Reading the interface of a minibinder with a cupin domain protein

The target, a cupin domain-containing protein from Actinomycetes: MSMSTVYFSPGARTYWHRHELGQLLTITSGEGLVVSRDGAIARVRAGDMVWTSPGEEHWHGACSDTFLVHNSATIGATEWLEEVDGEDYERASLRQQG

The starting design, a minibinder of 63 residues: SKSWKLEVKPTKFPVIATLTITDEGKEEKEEFIFYFNKDKFSPERLKELIKEIKKLGDELVSQ

Folding the sequences together gives this model.
């Protein structure tokens, strides 16, 4: 099990990745995006909690105009995949699905 | 007591700084991970933020 505190400056984000046994994100400050490979997009803010399912490919990061801080509780291995480029990031930022 | 190390990957986008705090027994680690948007940070400002992260490392191991 690993516990981390993670900060993102505006527009910064993780690589695509997946967690063998899942990950709980607890948003402590700012506003961000959590994006799944299957197309799901969630906008998150302080006070939100997000569970990422085992094996689900996703990325997350700060919105373009704010920072994001969250805690992570991750159990199992993490597999880091490819970088999230600017076109993919901008697309997710503009395409909110309700 | 504890120790820290800092790994910075400045050539990536985003710039990733990982501060790792290790307990003396090496069975426990705590990570603080910072993702900086390189396009929006001057090299000078990034240097200042890295300096602050090192100071945080010193403070955490002194507890």
């Amino acid at each position: 099990m690993s516990m981390s505190t993670v900060y993102f400056s505006p527009g910064a984000r993780t690589y695509w990745h997946r967690h063998e046994l899942g990950q709980l994100l607890t948003i402590t400050s700012g506003e961000g995006l959590v994006v799944s490979r299957d197309g799901a997009i969630a906008r998150v803010r302080a006070g939100d909690m997000v569970w990422t399912s085992p094996g689900e490919e996703h990325w997350h990061g700060a919105c373009s105009d704010t920072f994001l801080v969250h805690n992570s509780a991750t159990i199992g291995a993490t597999e880091w995949l490819e970088e999230v480029d600017g076109e993919d990031y901008e697309r997710a930022s503009l395409r909110q699905q309700g | 007591s504890k120790s820290w190390k800092l790994e910075v990957k400045p050539t990536k986008f985003p710039v990733i700084a990982t501060l790792t705090i290790t307990d003396e027994g090496k069975e426990e680690k705590e990570e603080f991970i910072f993702y900086f948007n390189k396009d929006k940070f001057s090299p000078e400002r990034l240097k200042e933020l890295i300096k602050e992260i090192k100071k945080l490392g010193d403070e955490l191991v002194s507890q």

All structures and effects on binding described here are computed predictions, not laboratory measurements.

In the starting model, the binder's third strand pairs with a strand near the target's N-terminus. Backbone hydrogen bonds join binder E31, I33 and Y35 to target T5, Y7 and S9, and the side chains along the two strands lie against each other. At the far end, binder N37 and F41 meet target S9, while binder F13 reaches target R13 from a separate loop. Each variant is made from the best design so far, called the template, and is compared with it. Edits are always to the binder.

1. The edits are E to Y at position 31 and Y to Q at position 35, both in the pairing strand. E31 lies against target S4, and Y35 spreads over target V6, F8, R13 and T14. The variant scores below the template, and its placement on the target is uncertain. Glutamine's polar amide is probably a poor substitute for a ring beside valine and phenylalanine, though either edit could be responsible.

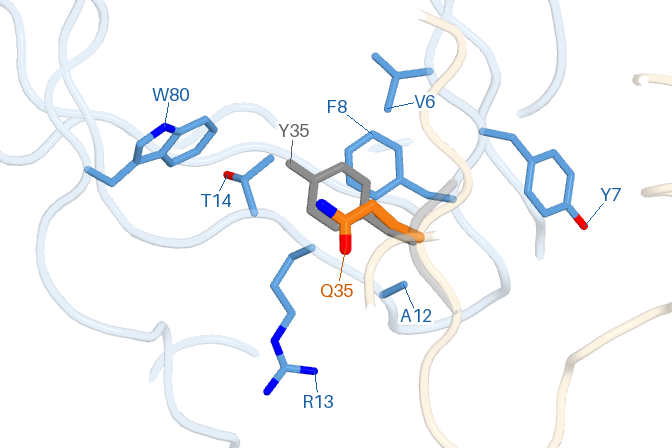
Y to Q at position 35, with the old side chain in gray, the new one in orange and target residues, including V6, F8, R13 and T14, in blue. Throughout, dashed lines are the polar contacts of just the one model drawn; the text follows the consensus of the predictions, so the two can differ.

2. P to A at position 14 alters the binder's second strand, where the proline only grazes target R13 and Y15. The result is about level with the template, which stays. Alanine finds no lasting partner. Binder F13 trades target R13 for Y15 and binder L49 reaches target Y7, while binder Y35 loses target R13 and binder N37 its hydrogen bond to target P10. Gains and losses may simply cancel.

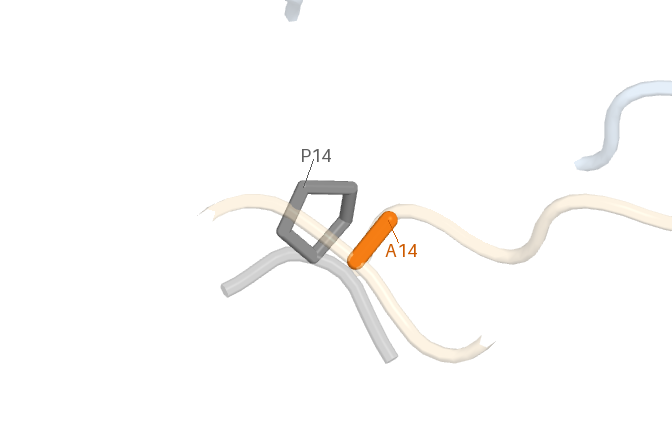
P to A at position 14, with the old binder laid onto the new pose and no target residue near enough to draw.

3. The same lightly engaged proline is replaced again, with P to Q at position 14. This variant scores about the same as the template and is not kept. Glutamine just brushes target W80, binder F13 moves from target R13 to Y15 and W80, and binder E31 gains a hydrogen bond to target S4. Other contacts lapse, including that of binder F36 with target Y7. The proline seems dispensable, but removing it is not enough to help.

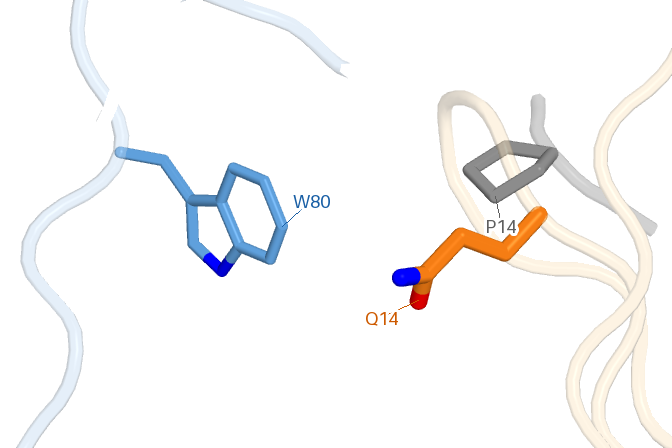
P to Q at position 14 near target W80, with the old binder laid onto the new pose.

4. F to L at position 32 comes with I to Y at position 33. F32 rests on target T5; I33 rests on target V6 and bonds through its backbone to target T5 and Y7. The pair scores below the template, with no dependable docked position. Isoleucine branches close to the backbone and favors strands, so a long tyrosine may fit badly here, but the loss of the F32 ring could also matter.

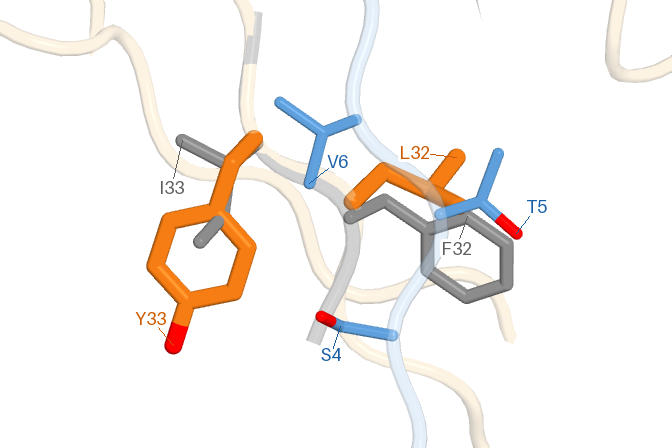
I to Y at position 33 and F to L at position 32, beside target S4, T5 and V6.

5. E to A at position 30 shortens a side chain in faint contact with target M3, and F to Y at position 34 adds a hydroxyl to the ring lying against target Y7. The variant falls below the template, and the prediction cannot place it reliably. A hydroxyl is costly if it is buried without a partner, which is one possible cause. The edits are not separated, and the contacts do not settle the matter.

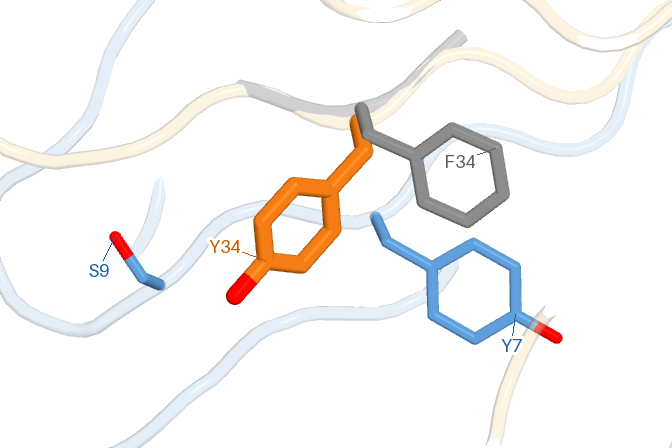
F to Y at position 34, beside target Y7 and S9.

6. P to E at position 14 puts an acidic side chain where the proline skims target R13 and Y15. It scores above the template and becomes the new one. Glutamate lies against target W80, binder F13 leaves target R13 for Y15 and W80, and binder K12 also meets target Y15. Binder Y35 and F36 give up packing with target R13 and Y7, respectively. Since glutamine moves F13 in the same way without benefit, the fuller contact with W80 or the added K12 contact is a likelier explanation. Charge may contribute, but no salt bridge from E14 is seen.

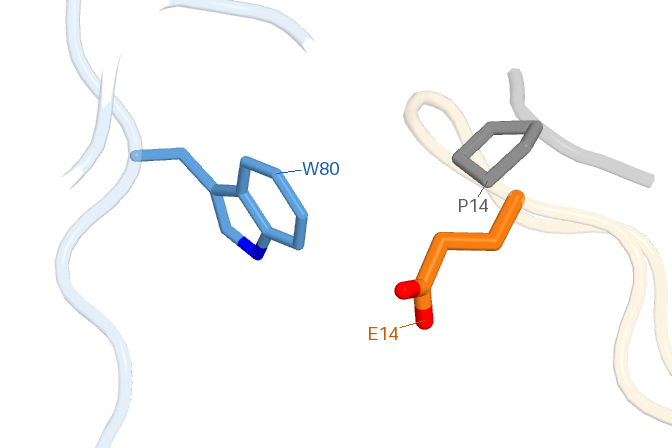
P to E at position 14 near target W80, with the old binder laid onto the new pose.

7. The edits are I to T at position 33 and K to A at position 38. In this template I33 covers target S4 and V6, and K38, in a loop, forms a salt bridge with target E83. The variant scores far below the template and has no trustworthy pose. Threonine keeps the branched shape but is smaller and more polar, while alanine cannot pair with a charge. Either loss could account for the drop.

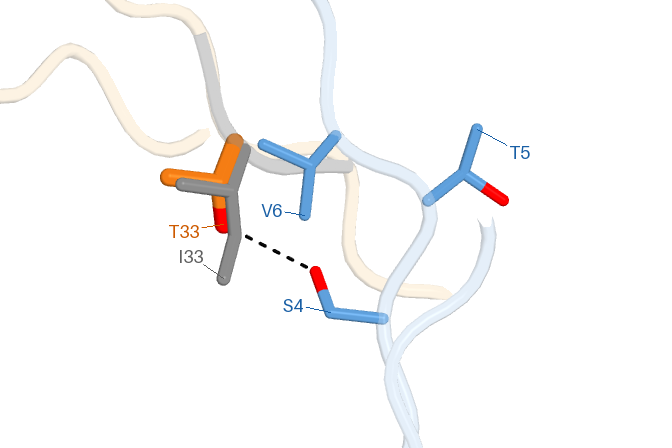
I to T at position 33, beside target S4, T5 and V6.

8. F to L at position 13 is combined with F to L at position 36. F13 contacts target Y15 and W80, whereas F36 is only marginally in touch with target Y7, S9 and A12. This lands far below the template. L13 keeps Y15 but misses W80, and binder E14 loses W80 too. The contact of binder K12 with target Y15 and the hydrogen bond of binder E31 to target S4 also go. L36 does settle against target Y7, and binder N37 regains its bond to target P10. Leucine may be too small to span the target's aromatic pair, though the edit at 36 could also disturb the binder's own packing.

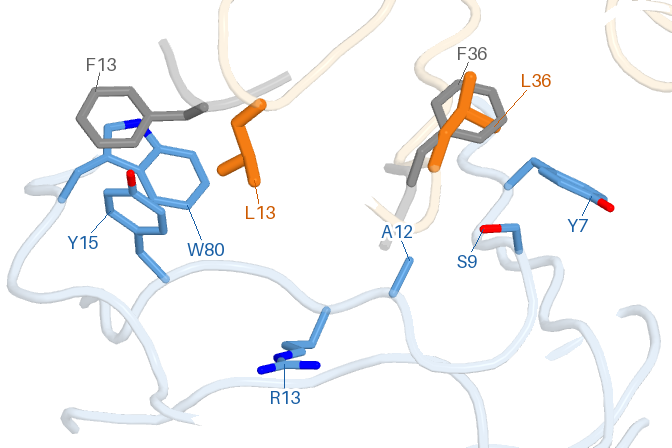
F to L at positions 13 and 36, with target Y7, S9, A12, R13, Y15 and W80.

9. Y to L at position 35 is made alone, replacing the ring that covers target V6, F8 and T14. The variant scores far below the template, and the binder's position becomes uncertain. Here the cost belongs to a single edit. Hydrophobicity is evidently not sufficient; this patch probably needs a broad, flat side chain.

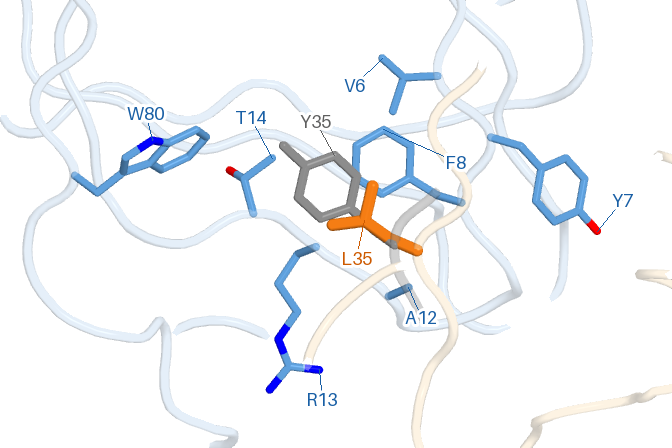
Y to L at position 35, among target V6, F8, T14, W80 and their neighbors.

10. Y to F at position 35 removes only the hydroxyl from that ring on target V6, F8 and T14. It comes out roughly even with the template, so tyrosine stays. Phenylalanine preserves those contacts and the backbone bonds to target Y7 and S9, and also touches target W80. Taken with the leucine result, this suggests that the ring does the work and the hydroxyl adds little.

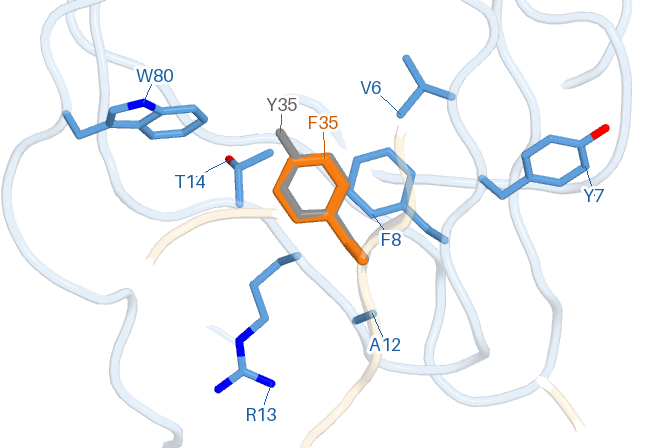
Y to F at position 35, among target V6, F8, T14, W80 and their neighbors.

11. E to K at position 14 reverses the charge beside target W80, and Y to Q at position 35 takes the ring off target V6, F8 and T14. The variant ends up far below the template, without a reliable binding mode. Losing the ring could be enough to explain this, as with leucine, so little can be concluded about lysine at 14.

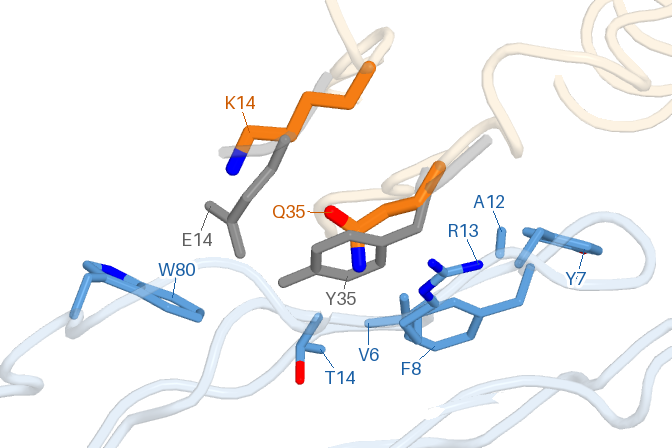
Y to Q at position 35 and E to K at position 14, with target residues including V6, F8, R13, T14 and W80.

12. F to Y at position 13 adds a hydroxyl to the ring on target Y15 and W80. With it comes E to G at position 27, which has no persistent contact with the target. The variant scores above the template and both edits are carried forward. Y13 occupies a different spot, against target R13, E83 and D85, and hydrogen bonds to the backbone of target G86. Binder T11 takes over target Y15 from K12, and both of these binder residues hydrogen bond to target E83. Binder E14 leaves target W80. Tyrosine plausibly suits this polar loop because it can both pack and donate a hydrogen bond. G27 remains out of contact, but an indirect effect cannot be excluded.

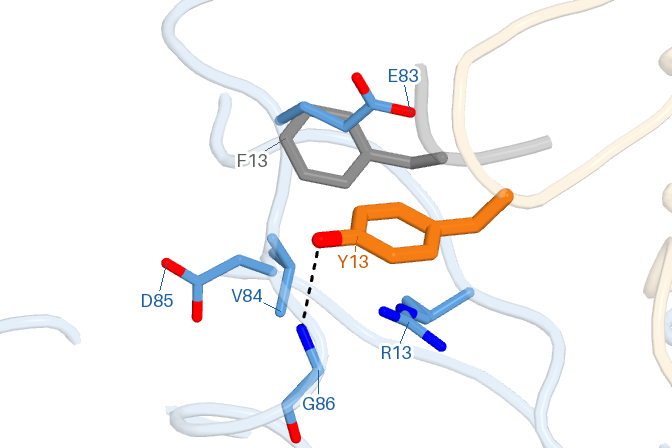
F to Y at position 13 beside target R13 and E83 to G86, with the old binder laid onto the new pose.

13. Y to K at position 13 and Y to H at position 35 replace the tyrosine on target R13, E83 and D85 and the one on target V6, F8, R13 and T14. Together they score far below the template. K13 touches only E83, and binder T11 and K12 lose their hydrogen bonds to it. H35 maintains the strand pairing but packs only against F8. The smaller, more polar ring probably covers too little of the patch, and a positive charge near the acidic loop does not rescue this variant.

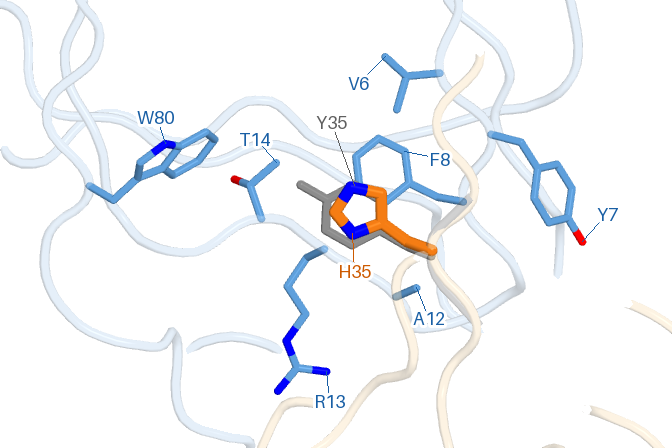
Y to H at position 35, among target V6, F8, R13, T14 and their neighbors.

14. F to H at position 32 changes the ring on target T5, and N to L at position 37 changes a residue held to target S9 by a backbone hydrogen bond. This pair scores above the template and replaces it. H32 lies against target Y7 and hydrogen bonds to it. L37 keeps the bond to S9 and adds packing with target G11 and A12. Binder Y13 gains a backbone bond to target E83, while losing target R13 and G86. Histidine can likely pair with the tyrosine's hydroxyl, and leucine can cover small loop residues, but their shares of the gain are unknown.

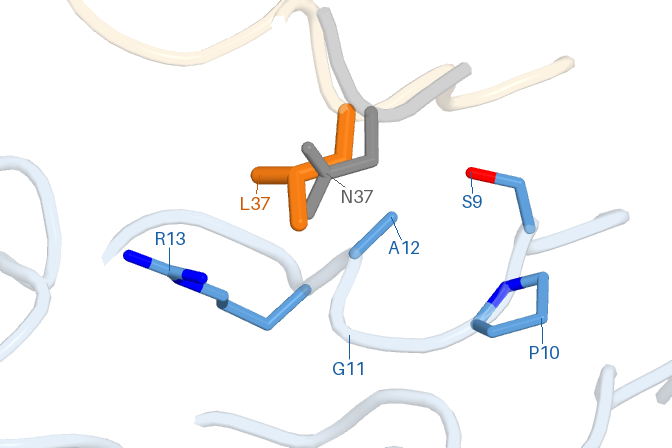
N to L at position 37, beside target S9, P10, G11, A12 and R13.

15. The edits are Y to G at position 13 and E to S at position 14. Y13 now lies along target E83, V84 and D85; E14 hydrogen bonds to the backbone of target R13 but sits near the like charge of target E83. The variant scores below the template. G13 retains only the backbone bond to E83, and S14 scarcely reaches that residue. Any relief of charge repulsion seems outweighed by the lost packing and hydrogen bond, and glycine may also loosen the loop.

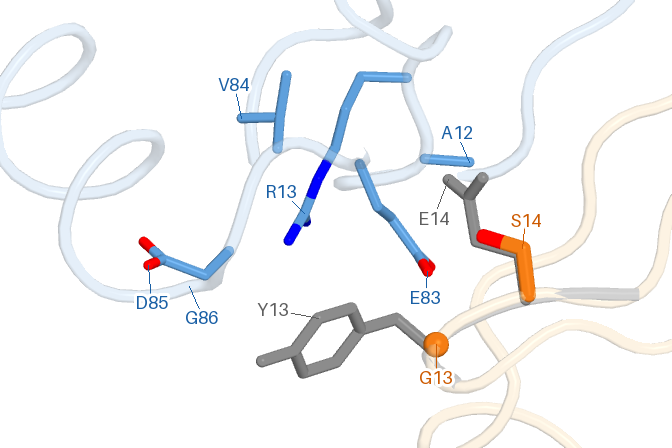
Y to G at position 13 and E to S at position 14, with target A12, R13 and E83 to G86.

16. F to M at position 41 replaces a loop ring that leans on target S9. The variant scores about level with the template, which is retained. Methionine makes no stable contact with the target, so this peripheral contact appears to contribute little.

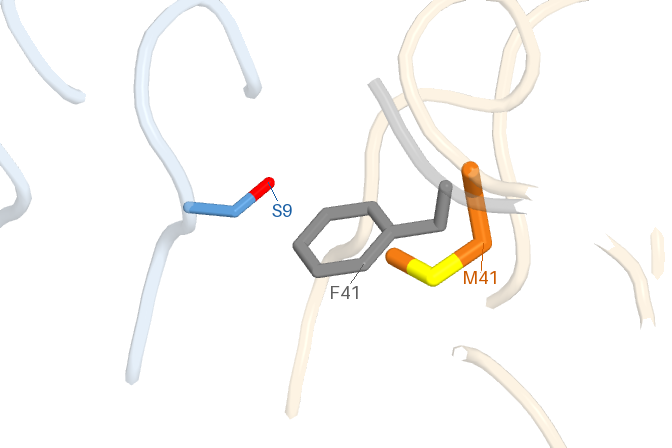
F to M at position 41, beside target S9.

The best design overall is variant 14, which scores far above the starting design and has a confidently predicted interface. It carries F to Y at position 13, P to E at position 14, E to G at position 27, F to H at position 32 and N to L at position 37.

Its sequence: SKSWKLEVKPTKYEVIATLTITDEGKGEKEEHIFYFLKDKFSPERLKELIKEIKKLGDELVSQ

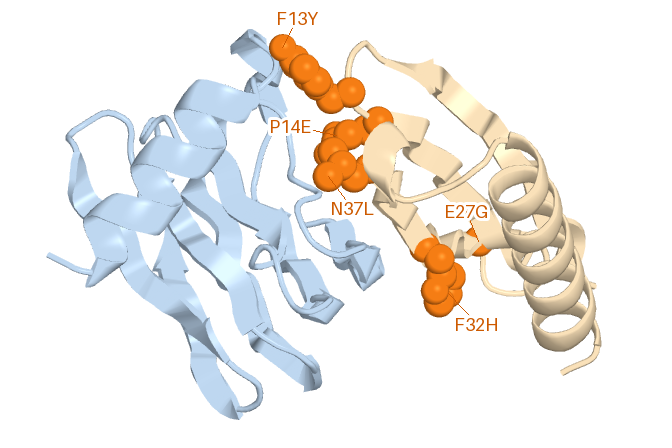
The whole final complex, with the target in pale blue, the binder in pale orange and the side chains that differ from the start as orange spheres.

For this target, the predictions favor a binder strand, here positions 31 to 37, paired with the backbone of target T5 to S9. The clearest side-chain preference is tyrosine or phenylalanine at binder position 35, over target V6, F8 and T14. Leucine fares poorly there, as do the variants containing glutamine or histidine. Isoleucine at 33, against target V6, and phenylalanine at 34, against target Y7, are best retained, although both were changed only alongside other edits. Histidine at 32 and leucine at 37 are favored as a pair, offering a hydrogen bond to target Y7 and nonpolar cover for target G11 and A12.

A second contact area joins binder T11, Y13 and E14 to target R13, Y15 and E83 to D85. Here the predictions favor a large ring at 13, with tyrosine in the best design; variants with leucine, lysine or glycine there all score lower, though each carries another edit. At 14, glutamate is preferred to proline, alanine or glutamine, even though it ends up near target E83. Position 41 tolerates methionine. The main things to avoid are losing the six-membered ring at 35 and stripping side-chain bulk from the contact with the target's acidic loop.